# Fitting a minibinder to a dinitrogenase iron-molybdenum cofactor protein

How does a binder grip a surface made largely of loops? This site on a dinitrogenase iron-molybdenum cofactor protein offers backbone groups that need hydrogen-bond partners, prolines and aromatic rings that invite nonpolar contact, and charges of both signs. A binder, here a helical one of 94 residues, has to cover the greasy parts while compensating the polar ones for the water they lose.

Target sequence: MKVAIATEGEWVSAHFGHCPEYTLYEIEGNKVVGKTVITNPGHEPGFLPPYLARFGVACIIAGGMGYRAQQLFREMGIEPLLGVEGHVDAVIEAYVDGCLATGESFCSHGEDHECEGHAGGAS

Starting binder: GLSVEEAERAVNYVFMYLDEEDDRFVDRILERLRRGEISPEEAFEAIRRRYRRVLRELRRKGYISREKERERMRRFREALRQYIEALVEEIAAQ

Every structure and every verdict on binding here comes from computation, with no experiment behind it. Each candidate is made from the working design, the best so far, and compared with it. Target residues are always marked as such; all others belong to the binder.

## The first two helices and the neighbouring loops

Problem: Is Y17P together with L18K likely to be harmful to binding?

Solution: Yes, it is predicted to be harmful, and neither change is kept. Y17, at the end of helix 1, lies against target G17, H43 and E44 and hydrogen bonds through its backbone to target H18, while L18 only grazes target H15 and G66. The candidate cannot be placed reliably on the target. Proline removes both the aromatic ring and the backbone NH, a plausible cause, though the lysine may contribute.

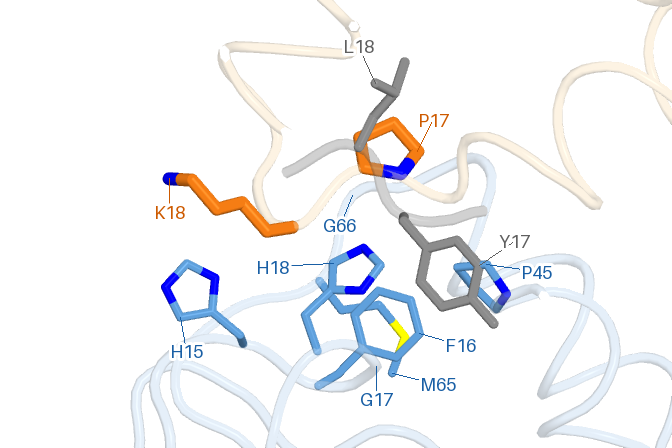
Y17P and L18K near target H15, G17, H18 and G66, with old side chains gray, new ones orange and target residues blue. Throughout, dashed lines are the polar contacts of just the one model drawn; the discussion ignores those that don't recur across predictions.

Problem: Consider Y13M with D23E. Does the pair raise, lower, or preserve binding to the target?

Solution: It raises predicted binding, and both changes enter the working design. M13 keeps the backbone hydrogen bond to target G46 and rests on target P45 in place of target L72. On helix 2, E23 does what aspartate does, bonding to the backbone of target Y67 and R68 and forming a salt bridge with that arginine. Elsewhere, R9 gains a salt bridge to target E75. The longer acid may reach its partners more comfortably, but either change could be responsible.

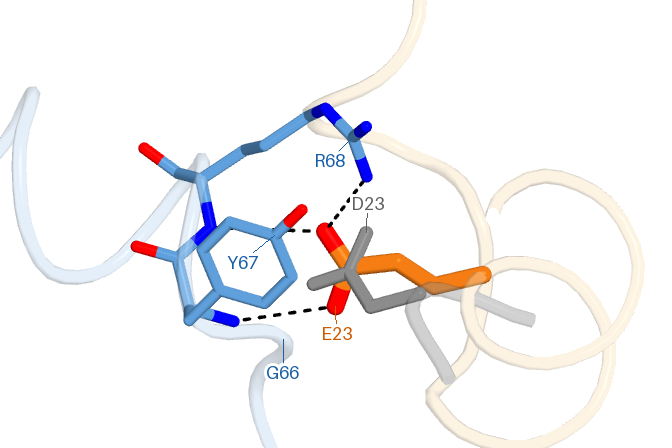
D23E beside target G66, Y67 and R68.

Problem: Will the target be bound less tightly after M16W and Y63I?

Solution: Yes, far less tightly in the prediction, so both are dropped. M16 nestles among target F16, G46, P49, A69 and L72, and the loop residue Y63 covers target H18, C19, P20 and H43. No trustworthy complex emerges for the candidate. Tryptophan may overfill the first site, or isoleucine may cover too little of the second.

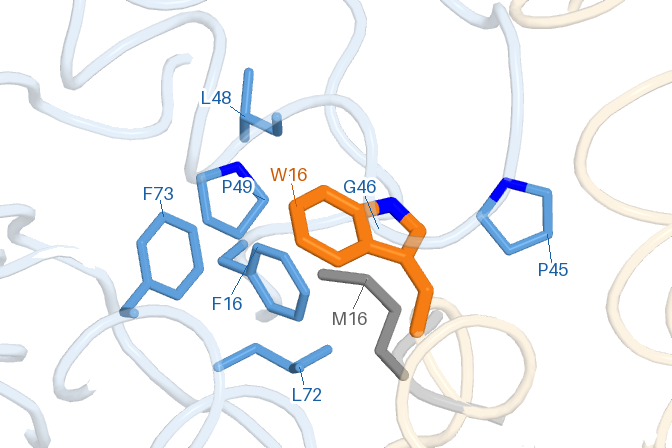
M16W among target F16, G46, P49 and L72.

Problem: Are D19I and R75M likely to harm binding?

Solution: Yes, the predicted harm is large, and the working design stands. D19, in a loop, just brushes target H15, while R75 on helix 4 pairs with target E44 and touches target P45. Both changes replace a charge with a nonpolar group, but without a dependable model of the complex, the contacts cannot say which does the damage.

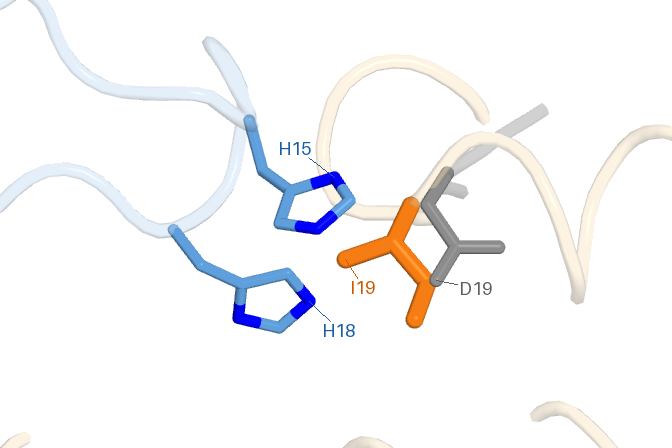
D19I near target H15 and H18.

Problem: Consider E23G alone. Does it raise, lower, or preserve binding?

Solution: It lowers predicted binding sharply, leaving no convincing bound arrangement, and E23 stays. The glutamate sits against target G66, Y67 and R68 at the start of a target helix, where free backbone NH groups typically welcome a carboxylate. Glycine can supply neither those side-chain bonds nor the salt bridge, and it may also loosen helix 2.

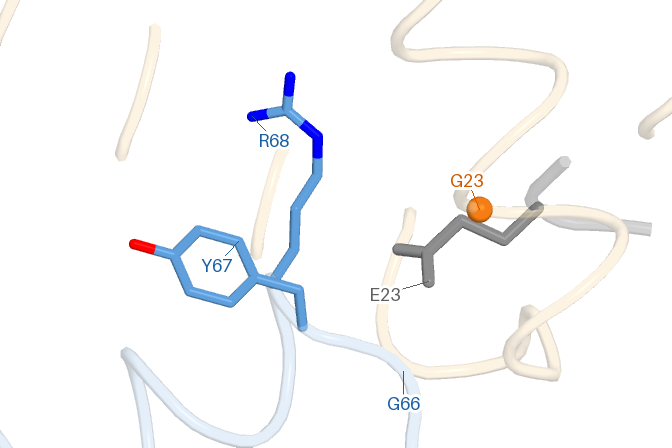
E23G opposite target G66, Y67 and R68.

Problem: Will the target be held less tightly after R24D and Y63E?

Solution: Yes, a much weaker hold is predicted, and both are discarded. R24 has no lasting contact with the target, whereas Y63 spreads its ring over target H18, C19, P20 and H43. The candidate's placement is uncertain. Glutamate is probably a poor substitute for that ring, though another acid beside E23 could also unsettle helix 2.

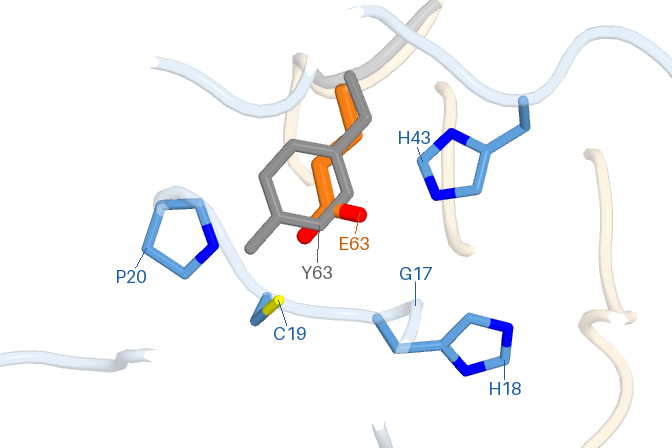
Y63E, overlaid on the earlier design's pose, near target H18, C19, P20 and H43.

## Helix 4 and the contacts across the face

Problem: Is R72N likely to be harmful to binding?

Solution: No, it is predicted to be beneficial, and N72 joins the working design. Arginine here lies along target H43, E44 and P45 and forms a salt bridge with the glutamate. Asparagine keeps only the hydrogen bond to the backbone of target H43, while I64 gains contact with that histidine. Perhaps the compact side chain lets the neighbouring binder loop settle, which would outweigh an exposed salt bridge.

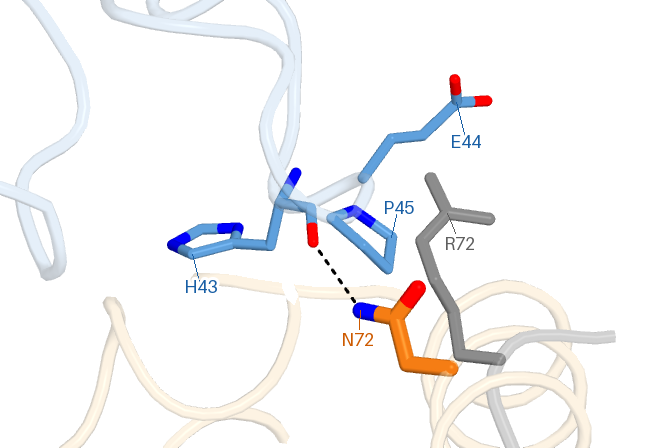
R72N beside target H43, E44 and P45.

Problem: Consider M16Y with I38L. Is binding raised, lowered, or preserved?

Solution: Predicted binding is greatly lowered, and neither change is retained. Y16 touches target F16, P45 and G46 but gives up methionine's contacts with target P49, A69 and L72. D27 also loses its hydrogen bond to target Y67. Position 38 makes no steady contact either way, so suspicion falls on a rigid ring replacing a flexible chain, although an internal effect of I38L remains possible.

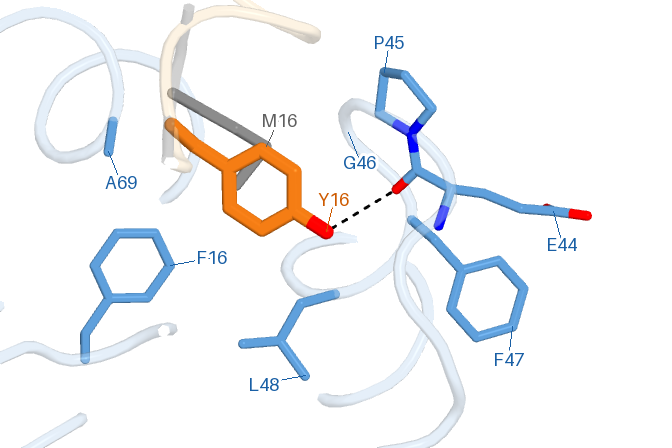
M16Y among target F16, P45, G46 and A69.

Problem: Will the target be bound less tightly after E23R?

Solution: Yes, computed binding is far weaker, and glutamate remains. E23 pairs with target R68 and accepts hydrogen bonds from the adjacent backbone. The candidate finds no reliable position, presumably because arginine brings a positive charge and hydrogen-bond donors to a spot that already has both.

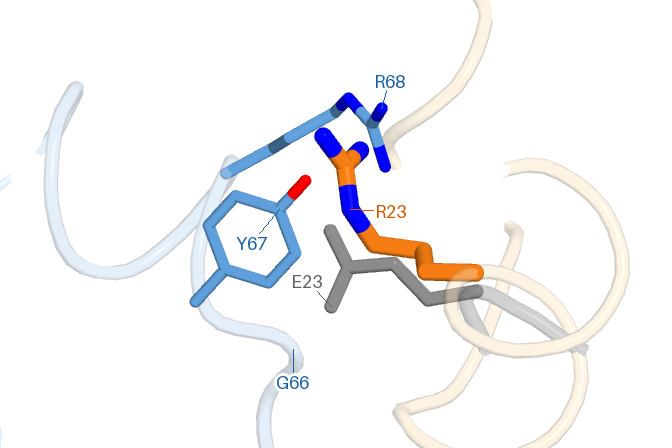
E23R, overlaid on the earlier design's pose, facing target G66, Y67 and R68.

Problem: Is E23K combined with Y63W likely to hurt binding?

Solution: Yes, severely by prediction, and the pair is set aside. Lysine removes the acid facing target R68, and tryptophan replaces a tyrosine that now hydrogen bonds to target E8 and rests on target H18 and P20. No clear binding geometry results. The charge reversal may be explanation enough, so this says little about tryptophan itself.

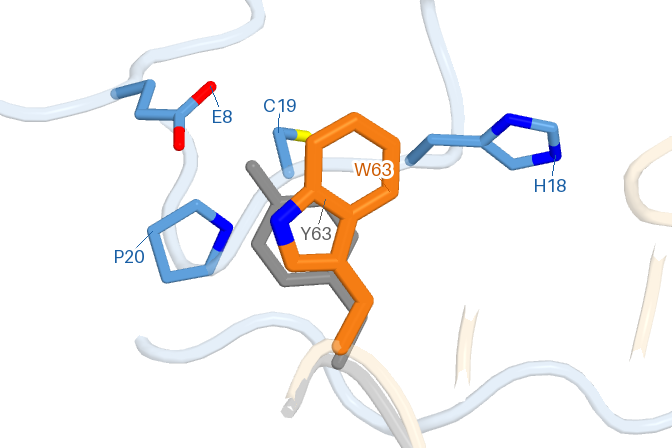
Y63W, overlaid on the earlier design's pose, near target E8, H18, C19 and P20.

Problem: Consider N72Y. Does it raise, lower, or preserve binding to the target?

Solution: It lowers modelled binding, so N72 stays. Tyrosine lies across target H43, E44 and P45, and its hydrogen bond goes to the backbone of target E44 instead of target H43. Like arginine, it touches more than asparagine yet fares worse, which suggests that this position suits a small polar residue.

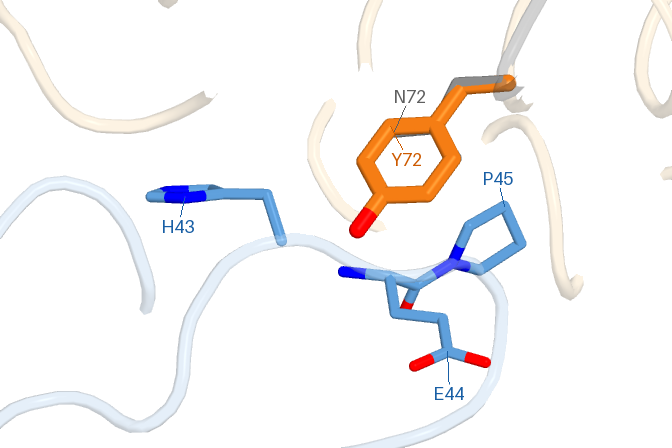
N72Y near target H43, E44 and P45, with the old binder overlaid on the new pose.

## Around the target's P45 and R68

Problem: Will the target be bound less tightly after V14F?

Solution: No, more tightly according to the prediction, and F14 is carried forward. Both side chains reach from helix 1 to target P45, so no new partner explains the gain. Aromatic rings often stack well against proline, and phenylalanine may cover it more fully than valine.

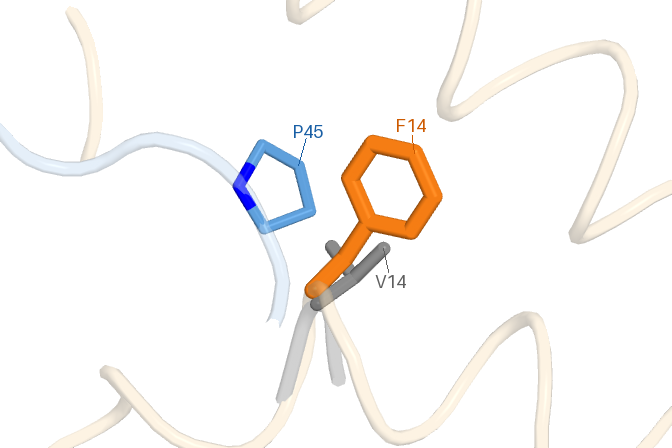
V14F against target P45.

Problem: Are F15L and Q82E likely to be harmful to binding?

Solution: No, they are predicted to be about neutral, and the working design is unchanged. Leucine leans on target R68 as phenylalanine does, and position 82 on helix 4 has no regular partner. Target P45 gains contact with N72 and loses it with R75. An aromatic ring seems unnecessary at position 15.

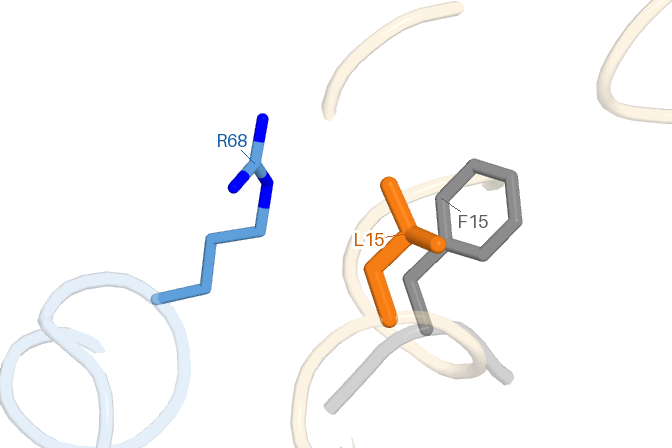
F15L against target R68.

Problem: Consider E23Q. Does it strengthen, weaken, or preserve binding?

Solution: It weakens predicted binding greatly and is rejected. Glutamine still touches target G66 and R68 and hydrogen bonds to the arginine, but the salt bridge and the bonds to the backbone of target Y67 and R68 disappear. Since the two side chains are nearly the same size, the negative charge appears to be what matters.

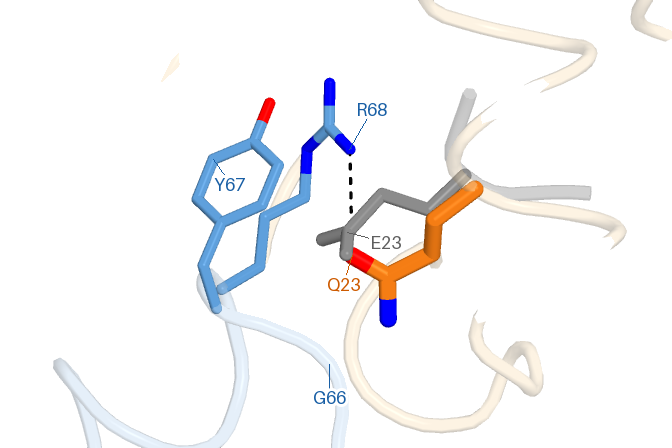
E23Q beside target G66, Y67 and R68.

Problem: Will the target be held less tightly after F15L and R75M?

Solution: No, a tighter hold is predicted, and both enter the working design. L15 maintains contact with target R68, while M75 gives up the salt bridge to target E44 and stays on target P45. The earlier neutral pair containing F15L hints that methionine's nonpolar fit to the proline supplies the gain, though neither change is tested alone. It also makes D19I the likelier culprit in its earlier pairing with R75M, albeit in a different background.

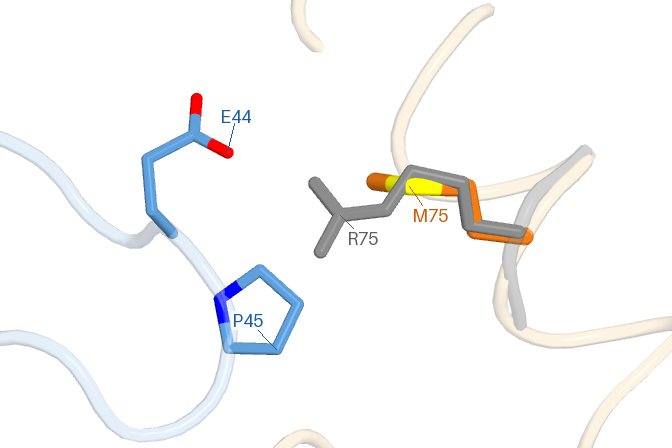
R75M beside target E44 and P45.

Problem: Is L15Y likely to be harmful to binding?

Solution: Yes, the expected loss is large, and L15 stays. Tyrosine still meets target R68, but M16 loses target A69, and Y17 no longer lies against target F16 and E44. Because phenylalanine is tolerated here earlier, the ring alone is an unlikely cause. The added hydroxyl may fit poorly and shift helix 1.

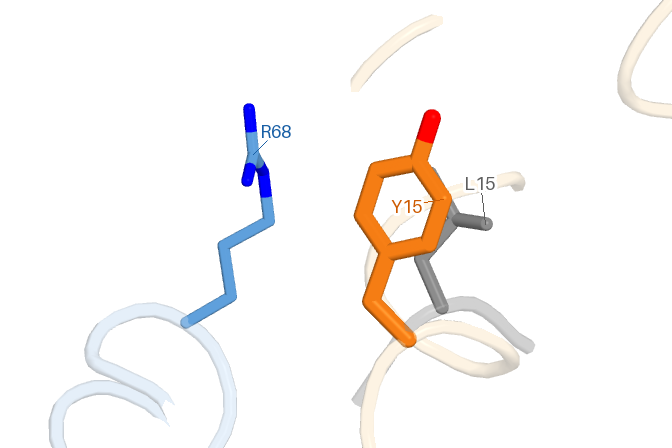
L15Y against target R68.

## The hydrogen-bonding residues of helices 1 and 2

Problem: Consider E23R in the present working design. Does it raise, lower, or preserve binding?

Solution: It again lowers predicted binding steeply and is not adopted. The carboxylate that engages target Y67 and R68 is gone, and no credible complex is found. The gains at other positions apparently cannot offset placing like charges together.

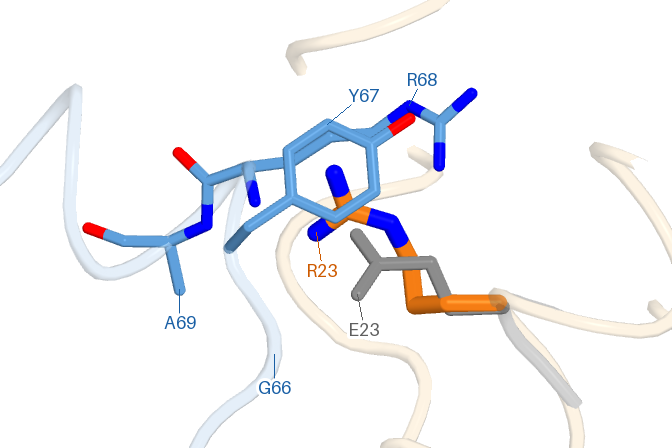
E23R, overlaid on the earlier design's pose, near target G66, Y67, R68 and A69.

Problem: Will the target be bound less tightly after Y17H?

Solution: Yes, less tightly as modelled, so Y17 remains. Histidine preserves the backbone bond to target H18 and the contact with target H43. It loses target F16 and E44, including the hydrogen bond to the latter's backbone, and M16 slips off target G46. The smaller ring probably cannot span the same distance.

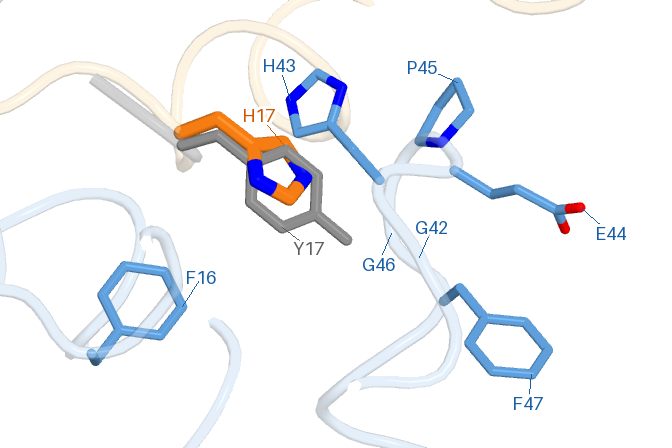
Y17H among target F16, H43, E44 and G46.

Problem: Is E23D together with D27N likely to harm binding?

Solution: Yes, a large loss is predicted, and neither is kept. D23 retains the salt bridge and the bonds to the target backbone. One turn along helix 2, N27 exchanges a salt bridge with target R68, plus packing and a hydrogen bond with target Y67, for a hydrogen bond to the arginine. M13 also loses target L72. The contacts point toward the missing charge at 27, but shortening residue 23 may share the blame.

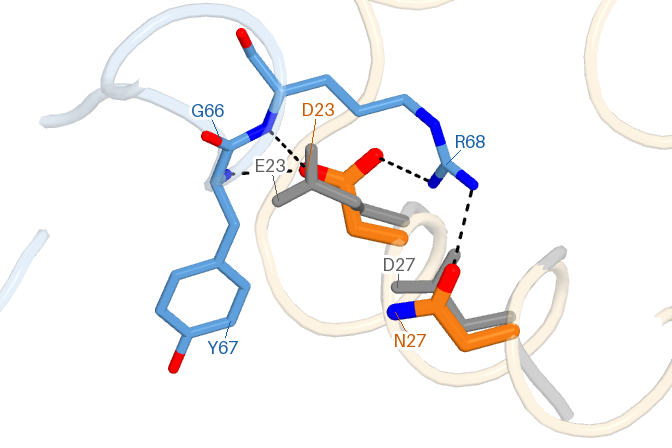
E23D and D27N near target G66, Y67 and R68, with the old binder overlaid on the new pose.

## The interface as a whole

The best design carries Y13M, V14F, F15L, D23E, R72N and R75M. It is predicted to bind far better than the starting binder, and its interface is modelled with confidence.

Final binder: GLSVEEAERAVNMFLMYLDEEDERFVDRILERLRRGEISPEEAFEAIRRRYRRVLRELRRKGYISREKERENMRMFREALRQYIEALVEEIAAQ

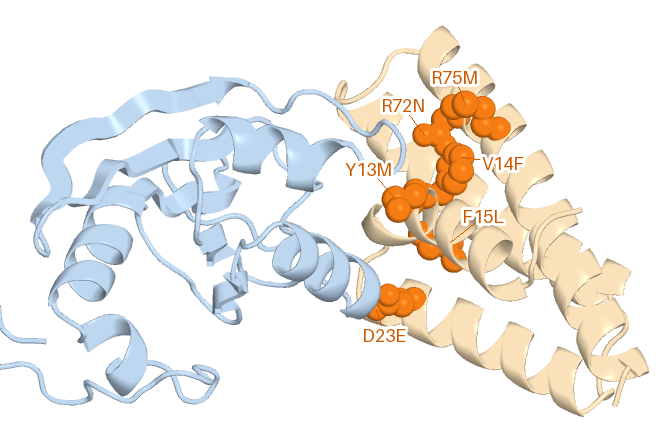
The final complex, with the target pale blue, the binder pale orange and side chains that differ from the start shown as orange spheres.

What does this target want? The predictions most clearly favor an acid at binder position 23, glutamate in the best design, meeting target R68 and the backbone at the start of its helix. Glycine, glutamine and positive charge are to be avoided there. A second acid at 27 appears to support the same patch, with N12 and L15 also attending the arginine. Position 15 accepts leucine or phenylalanine but fares badly with tyrosine.

Along helix 1, the predictions favor flexible methionine at 16, tyrosine at 17 to span the target loops, and phenylalanine at 14, which joins M13 and M75 in a nonpolar cover for target P45. Large aromatics at 16 and replacements for Y63 look unwise, though both appear only in paired changes. At 72, they favor a compact asparagine bonded to the backbone of target H43 over the bulkier arginine or tyrosine.